# Fitting an antibody to a bacterial ASCH domain

A tryptophan on a helix stands out at this site on a bacterial ASCH domain-containing protein, surrounded by a mix of hydrophobic and acidic side chains. The binder is an antibody Fv.

Target sequence: MAIISFAKTLKEYKAGIKFCTRRDWAYRQFKMWRQFWFDGKITHDAYDKSPRNGGIKIGEFELTCKPYREYLWEMPLSDLKLEGGMCNTFPEFCELIGKKPHEIVTVIRFNPLPEVKP

Starting antibody: VH: QVQLQESGGGLVNLGGSMTLSCVASGFTSDDAVESWVRQTPEKTLELVAAIIADLGITYYPDTLKGRVTISRDNAKKTLYLQMSSLNFEDTALYYCARSQHRKTPMHYWGQGTTVTVSS VL: DIELTQSPPSLPVSLGDQVSISCRSSQSLLVPGIPVRLHWYLQKPGQSPKLVIYKVSNRASGVPDRFSGSGSGTDFTLKISRVAAEDLGLYFCSQSPGLLITFGSGTKLEIK

Predicted complex (target, then binder):
């Protein structure tokens, strides 16, 4: 069991319209998440911010494919919607996440399972 | 089934400008890399410009920046190359090329159009 | 800037020969977690380049199995087990992380 914080896209995750996220993870963290997929550990926890900063669990998500790395400019245009639809253009998305098109990201694809029972 | 056809080559004066066109047919998606690649008289292949049109991003080699523009007219399915301040080193056979997907190499190539820069 | 240097620049052969063409990169093409994007093209006389091998070792559609590719990091090889007349021409390696496309110096495969 591992976690992802959706601080920048909290509303989109809660609305159930976020189906992927792009993270600037070190190679070791990418390999860990890839290993979760191959071990069949597909369900993980969603947080509103880091637990170290008082974040709380806001639901779960289920991986839909193996995690992978790509250059940001290899993003399909349709992923603007799957990221949550908060950007209409690729340059807007780059500004939102603070990354340049040539940077390498880890892509996590998932089904959101919002709503945590108290 | 994908076909690319370049046009617009010919004789151009030193310091002049040119526009090359590449009409594409038979492709079913816009998630590709499109490019202009030139072959010098010495047979060297050089990237001139590249574009991912649906993302709105372009790339130019540093040696060509400022005098080269790549653009795409989606309605006409036409890729353009505009060059200015032409010099003798721009004499080459110019190809347009297209990948099948933005993660894959240039798979489709046209026949090329020749540009000759003279004084 | 990544430079791709091929050797030999010219390779005279007899039909039926087994040959190897080398491509050496000035920097490693390895990016952990991303497949190496080193490709091979053949340009026959009077024709445009055609893809032969992509991502180091994968044959393009319609390419005979006498063609194989290998390598890692900085050193890559194209092998032809039995050279046929249709294999003659100019070979280029190429690398492409998206828009940053570069080509090798070229190797001419020609009859001895």
């Amino acid at each position: 069991m591992a976690i992802i914080s959706f601080a920048k896209t909290l509303k989109e995750y809660k609305a159930g319209i976020k189906f992927c996220t792009r993270r600037d993870w070190a190679y070791r963290q990418f390999k860990m998440w890839r290993q979760f997929w191959f071990d069949g550990k597909i369900t993980h926890d969603a947080y509103d911010k880091s637990p170290r900063n008082g974040g709380i669990k806001i639901g779960e998500f289920e991986l839909t494919c193996k995690p992978y790395r790509e250059y940001l400019w290899e993003m399909p245009l349709s992923d603007l919607k799957l990221e949550g639809g908060m950007c209409n253009t690729f340059p807007e998305f780059c500004e939102l996440i603070g990354k340049k098109p040539h940077e390498i990201v880890t892509v996590i694809r998932f089904n959101p399972l919002p709503e945590v029972k108290p | 089934q994908v076909q690319l056809q370049e046009s617009g080559g010919g004789l151009v004066n030193l310091g002049g400008s040119m526009t090359l066109s590449c009409v594409a047919s038979g492709f079913t998606s816009d998630d590709a890399v499109e490019s202009w690649v030139r072959q010098t008289p010495e047979k060297t292949l050089e990237l001139v410009a590249a574009i991912i049109a649906d993302l709105g991003i372009t790339y130019y080699p540093d040696t060509l920046k400022g005098r080269v523009t790549i653009s795409r007219d989606n309605a006409k399915k036409t890729l353009y190359l505009q060059m200015s301040s032409l010099n003798f080193e721009d004499t080459a056979l110019y190809y347009c090329a297209r990948s099948q997907h933005r993660k894959t190499p240039m798979h489709y190539w046209g026949q090329g159009t020749t540009v000759t820069v003279s004084s | 800037d990544i430079e791709l240097t091929q050797s030999p620049p010219s390779l005279p052969v007899s039909l039926g020969d087994q040959v190897s063409i080398s491509c050496r990169s000035s920097q490693s093409l390895l990016v952990p977690g991303i497949p190496v994007r080193l490709h091979w093209y053949l340009q026959k006389p009077g024709q445009s380049p055609k893809l032969v091998i992509y991502k180091v070792s994968n044959r393009a559609s319609g390419v005979p199995d006498r063609f194989s590719g290998s390598g890692s990091g900085t050193d890559f090889t194209l092998k032809i087990s039995r050279v046929a007349a249709e294999d003659l021409g100019l070979y280029f390696c190429s690398q492409s992380p998206g828009l940053l496309i570069t080509f090798g110096s070229g190797t001419k495969l020609e009859i001895k």

Every structure here is computed, and every effect on binding is estimated from those models rather than measured. Numbering runs sequentially along each chain, not by an antibody scheme. Antibody residues are marked heavy-chain or light-chain, and all others belong to the target.

At the start, heavy-chain CDR-H2 covers Trp73, Leu77 and Phe90, while CDR-H3 meets Glu70 and Glu74. Light-chain CDR-L1 lies along the strand from Arg69 to Tyr71, and CDR-L3 touches Tyr71 and Trp73. Each mutant is built on and compared with the baseline, the best design so far.

## 1. Mutations in four loops

Would heavy-chain Leu55Phe and Arg102Gly, with light-chain Ile34Phe and Leu99Thr, be an upgrade for binding? No, they are predicted to be a large downgrade.

In the baseline, heavy-chain Leu55 rests against Trp73, Leu77 and Phe90, heavy-chain Arg102 hydrogen-bonds to the Met75 backbone, and light-chain Ile34 covers the strand. Light-chain Leu99 only grazes Trp73. The mutant cannot be placed reliably on the target, so contacts cannot reveal which mutation is responsible.

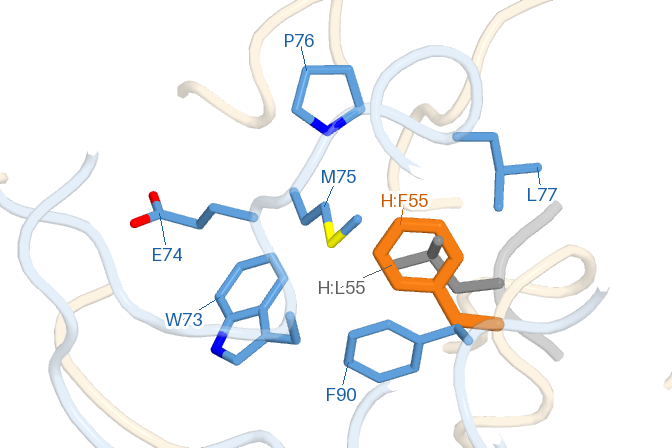
Heavy-chain Leu55Phe near Trp73, Leu77 and Phe90, with the old side chain gray, the new one orange and target residues blue. In every panel, a dashed line is a polar contact in that particular model; the text follows the consensus of the predictions, so the two can differ.

## 2. Heavy-chain 57 and light-chain 35

Is it true that heavy-chain Ile57Val with light-chain Pro35Asp binds more poorly? No, it is predicted to bind more strongly, and it becomes the baseline.

The smaller valine stays against Phe90 but lets go of Trp73. Neither proline nor aspartate at light-chain 35 touches the target consistently. The contacts do not explain this gain.

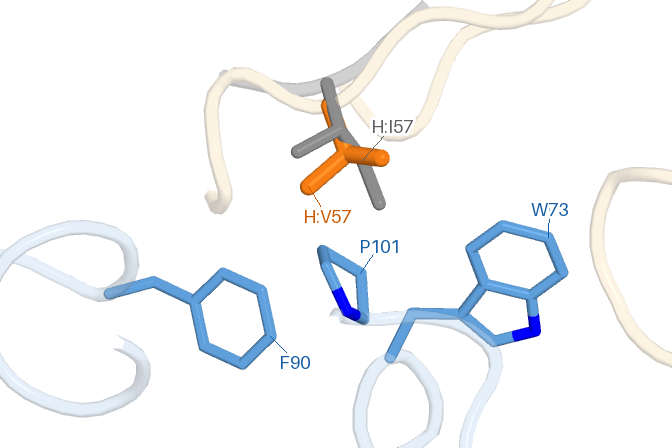
Heavy-chain Ile57Val with Trp73, Phe90 and Pro101.

## 3. Tryptophan at heavy-chain 102

Heavy-chain Arg102Trp: keep or toss? Toss, because modelled binding worsens sharply.

Arginine lies against Glu74 and bonds to the Met75 backbone. Tryptophan spreads from Trp73 to Pro76 and bonds to the Glu74 backbone instead. Meanwhile, heavy-chain Lys103 loses its packing against Glu70, and light-chain Leu99 slips off Trp73. The ring may unsettle its neighbors, and it removes a positive charge beside an acidic patch.

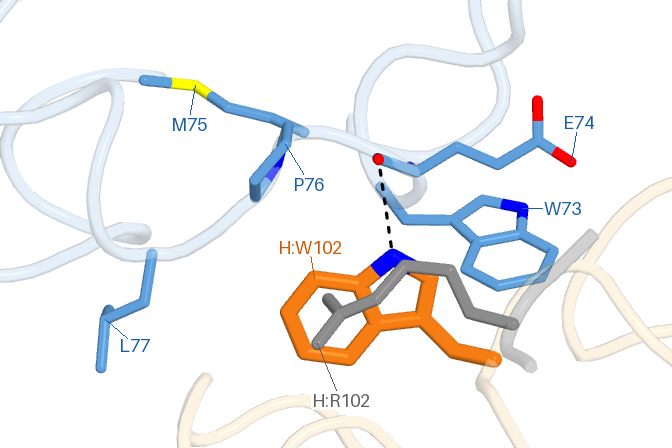
Heavy-chain Arg102Trp beside the target segment from Trp73 to Leu77.

## 4. Lysine at heavy-chain 102

Does heavy-chain Arg102Lys sacrifice binding strength? No, predicted strength improves, and the lysine joins the baseline.

It keeps both the Glu74 contact and the hydrogen bond to the Met75 backbone. Its compact charged tip may fit more easily than arginine's broad one, though the unchanged contacts cannot confirm that.

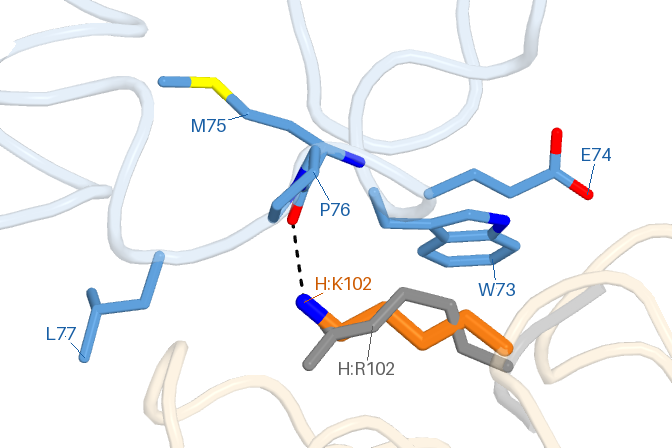
Heavy-chain Arg102Lys with Glu74, Met75 and their neighbors.

## 5. Heavy-chain 102 and light-chain 99

What is the impact of heavy-chain Lys102Val with light-chain Leu99Phe? Computed binding strength falls steeply.

Valine still touches Glu74, but its uncharged side chain cannot donate a hydrogen bond, and the link to Met75 disappears. Phenylalanine merely brushes Trp73, where leucine sits snugly. Either loss could matter.

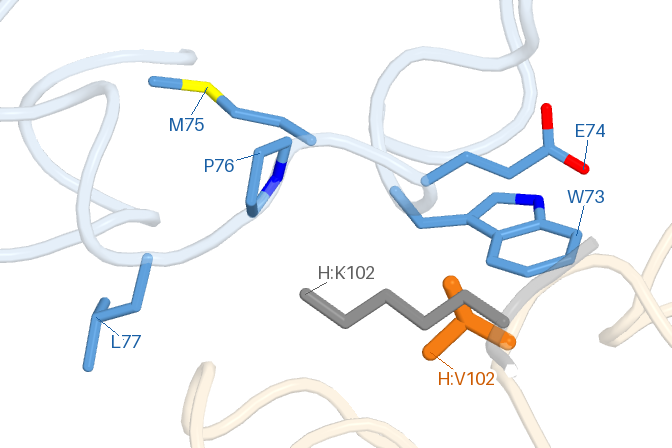
Heavy-chain Lys102Val near Trp73, Glu74 and Met75.

## 6. Light-chain 34 and 37

Is binding diminished by light-chain Ile34Ala and Arg37Lys? Yes, it is predicted to be greatly diminished.

Isoleucine spans Arg69, Glu70, Tyr71 and Ile104, whereas alanine reaches only Arg69. Lysine preserves the salt bridge to Glu74 and also touches Tyr71. Lost coverage of the strand is therefore the likelier cause, although heavy-chain packing against Leu77 and Glu70 also thins.

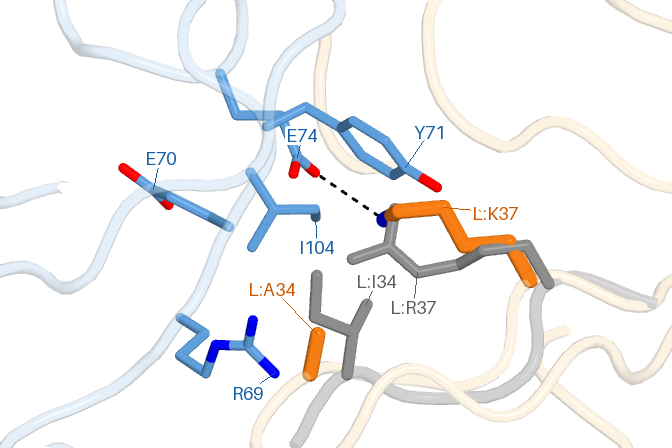
Light-chain Ile34Ala and Arg37Lys with Arg69, Glu70, Tyr71, Glu74 and Ile104.

## 7. Mutations in CDR-H3, CDR-L1 and CDR-L3

Suppose we swap in heavy-chain His101Thr and Lys102Arg, with light-chain Asp35Pro and Pro97Gln. Is that an upgrade? No, the prediction is a downgrade.

Glutamine adds a hydrogen bond to Tyr71, arginine repeats lysine's contacts, and the other positions make no lasting contact. The contacts offer no explanation, but the mutant undoes the favorable lysine of mutant 4 and part of mutant 2.

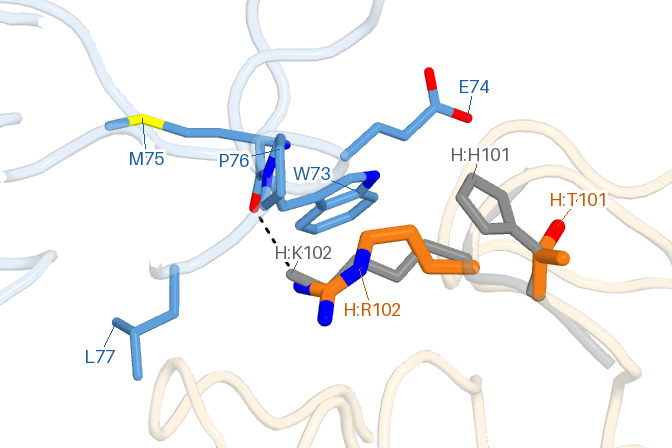
Heavy-chain Lys102Arg and His101Thr with the target segment from Trp73 to Leu77.

## 8. Heavy-chain 55 and light-chain 99

A colleague thinks heavy-chain Leu55Gly with light-chain Leu99Met binds more poorly. Is that so? Yes, predicted binding is far weaker.

Methionine holds on to Trp73, but glycine gives up leucine's contacts with Trp73, Leu77 and Phe90. Uncovering this hydrophobic patch probably outweighs a new contact between heavy-chain Asp31 and Pro76.

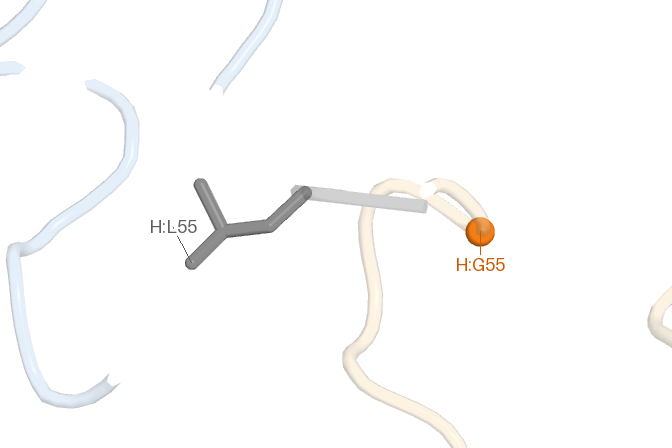
Heavy-chain Leu55Gly, with the old binder laid onto the new pose.

## 9. Mutations in CDR-H2, CDR-L1 and CDR-L3

Heavy-chain Ile52Trp and Asp54Glu, with light-chain Pro32Ala and Pro97Gln: keep or toss? Toss, as binding is expected to be much worse.

Tryptophan still meets Trp73, glutamate still meets Leu77, and alanine retains proline's contacts with Tyr27 and Arg69. Glutamine, however, hardly reaches Tyr71. Elsewhere, contacts form with Pro101 and His102 while some packing against Glu70 and Ile104 is lost. This suggests an altered fit that cannot be assigned to one mutation.

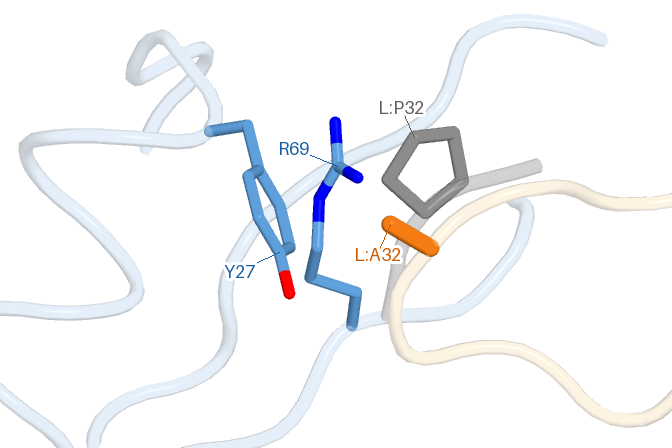
Light-chain Pro32Ala with Tyr27 and Arg69.

## 10. Light-chain 97 and 100

Do light-chain Pro97Gln and Leu100Gln sacrifice binding strength? No, predicted strength is roughly preserved, and the baseline stays as it is.

Light-chain Gln97 trades proline's packing against Tyr71 for a hydrogen bond from its own backbone. Light-chain Gln100 leaves Trp73, and light-chain Val31 leaves Ile104. The new bond may offset those losses, or they may matter little.

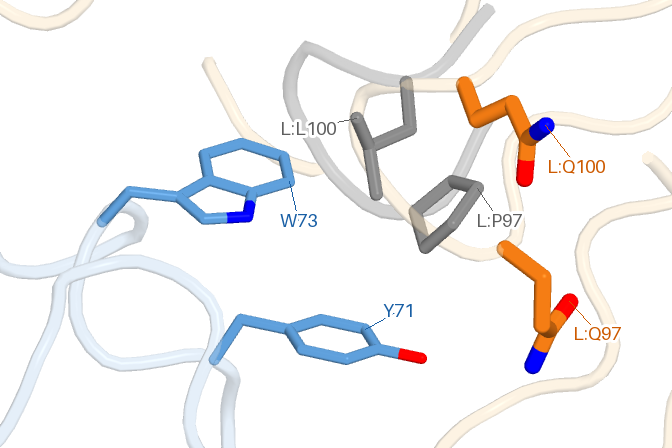
Light-chain Pro97Gln and Leu100Gln with Tyr71 and Trp73.

## 11. Neighboring pairs in CDR-H2 and CDR-L1

What is the impact of heavy-chain Asp54Gln and Leu55Glu, with light-chain Pro32Tyr and Gly33Asn? Modelled binding strength drops drastically.

No trustworthy arrangement of the complex emerges, so only the old contacts offer clues. Glutamate would put a charge on the hydrophobic patch that leucine covers. Tyrosine and asparagine might crowd the loop where proline and glycine approach Tyr27 and Arg69.

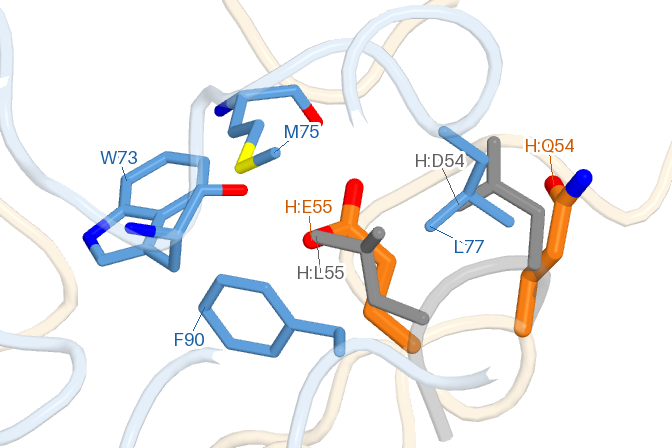
Heavy-chain Leu55Glu and Asp54Gln with Trp73, Met75, Leu77 and Phe90.

## 12. Mutations in CDR-H2, CDR-H3 and CDR-L3

Is binding diminished by heavy-chain Ile52Ala and His101Thr, with light-chain Pro97Arg and Gly98Asp? No, it is predicted to be enhanced, and all four mutations enter the baseline.

Where glycine only skims the target, light-chain Asp98 rests against Tyr71 and hydrogen-bonds to Trp73. Light-chain Arg97 bonds to Tyr71 through its own backbone, which has the amide hydrogen that proline lacks. Heavy-chain Ala52 largely withdraws from Trp73, and heavy-chain Thr101 makes no consistent contact. Elsewhere, heavy-chain Asp54 gains a bond to the Leu77 backbone, and heavy-chain Asp31 meets Pro76. The new hydrogen bonds plausibly help, but the credit belongs to the whole set.

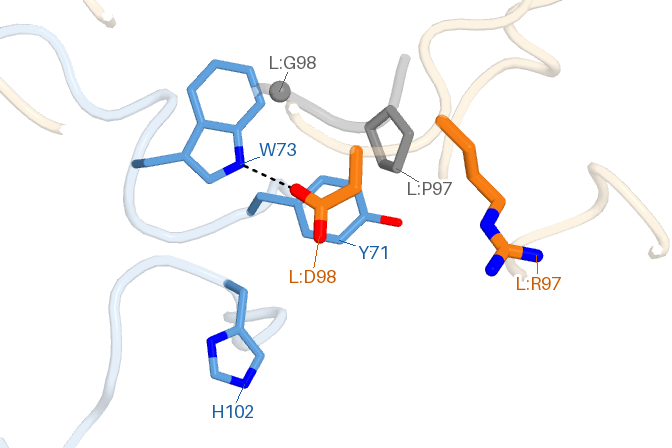
Light-chain Gly98Asp and Pro97Arg with Tyr71, Trp73 and His102.

## 13. Heavy-chain 55 and light-chain 37

Would heavy-chain Leu55Tyr with light-chain Arg37Lys be an upgrade? No, it is a predicted downgrade.

Tyrosine keeps leucine's partners and adds hydrogen bonds to the target backbone from Met75 to Leu77, while lysine maintains the Glu74 salt bridge. Yet heavy-chain Asp54 loses its hold on Leu77, and heavy-chain Asp31 leaves Pro76. Tyrosine may gain its contacts at their expense, though the lysine, also present in mutant 6, could share the blame.

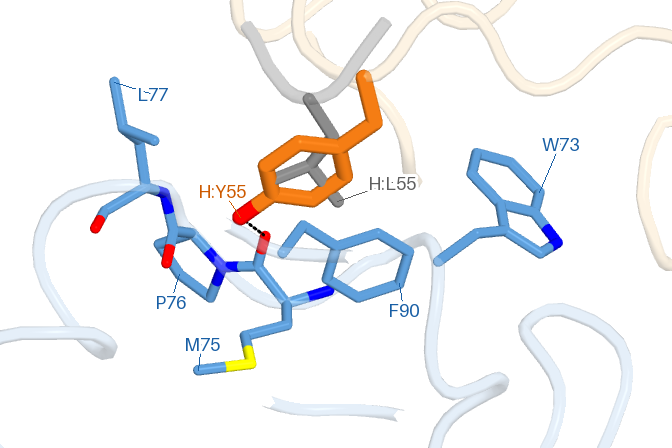
Heavy-chain Leu55Tyr with Trp73, Met75, Pro76, Leu77 and Phe90.

## 14. Four heavy-chain mutations

Is it true that combining heavy-chain Ala52Ile, Leu55Arg, Thr101His and Lys102Arg weakens binding? Yes, by a wide margin in the prediction.

The antibody shifts on the target. Heavy-chain Arg55 abandons the hydrophobic patch for Tyr68 and a salt bridge with Glu70, while heavy-chain Arg102 pairs with Glu74 but loses the Met75 bond. Neither the isoleucine nor the histidine settles against the target. Since the other mutations restore earlier residues, the charge at heavy-chain 55 is the leading suspect.

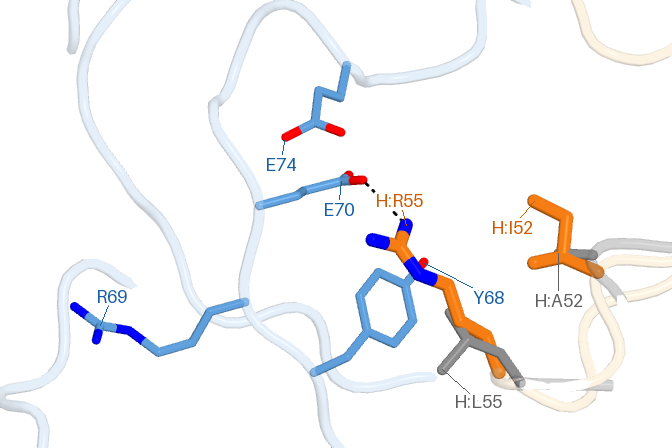
Heavy-chain Leu55Arg and Ala52Ile with Tyr68, Arg69, Glu70 and Glu74, the old binder laid onto the new pose.

## What this target wants

The best design is mutant 12, predicted to bind far better than the start. It carries heavy-chain Ile52Ala, Ile57Val, His101Thr and Arg102Lys, with light-chain Pro35Asp, Pro97Arg and Gly98Asp.

Final antibody: VH: QVQLQESGGGLVNLGGSMTLSCVASGFTSDDAVESWVRQTPEKTLELVAAIAADLGVTYYPDTLKGRVTISRDNAKKTLYLQMSSLNFEDTALYYCARSQTKKTPMHYWGQGTTVTVSS VL: DIELTQSPPSLPVSLGDQVSISCRSSQSLLVPGIDVRLHWYLQKPGQSPKLVIYKVSNRASGVPDRFSGSGSGTDFTLKISRVAAEDLGLYFCSQSRDLLITFGSGTKLEIK

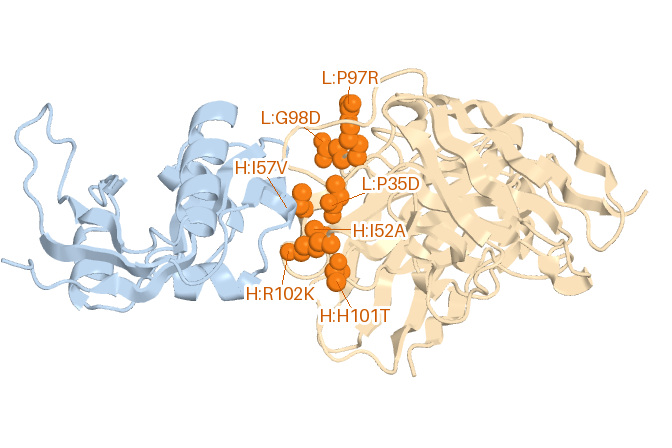
The final complex, with the target pale blue, the binder pale orange and side chains that differ from the start as orange spheres.

The predictions favor modest aliphatic side chains on the hydrophobic surfaces: heavy-chain Leu55 and Val57 over Trp73 and Phe90, light-chain Leu99 against Trp73, and light-chain Ile34 across Tyr71 and Ile104. Around Glu70 and Glu74, they favor long, positive side chains, supplied by heavy-chain Lys102 and Lys103 and light-chain Arg37. Hydrogen bonds from light-chain Asp98, the light-chain Arg97 backbone and heavy-chain Asp54 round out the interface.

The clearest evidence concerns heavy-chain 102, the only position mutated alone, where lysine is predicted to beat arginine and tryptophan falls far behind. The combined mutants more tentatively argue against glycine, charges or aromatic rings at heavy-chain 55, against replacing light-chain Ile34, and against giving up the hydrogen bond to the Met75 backbone.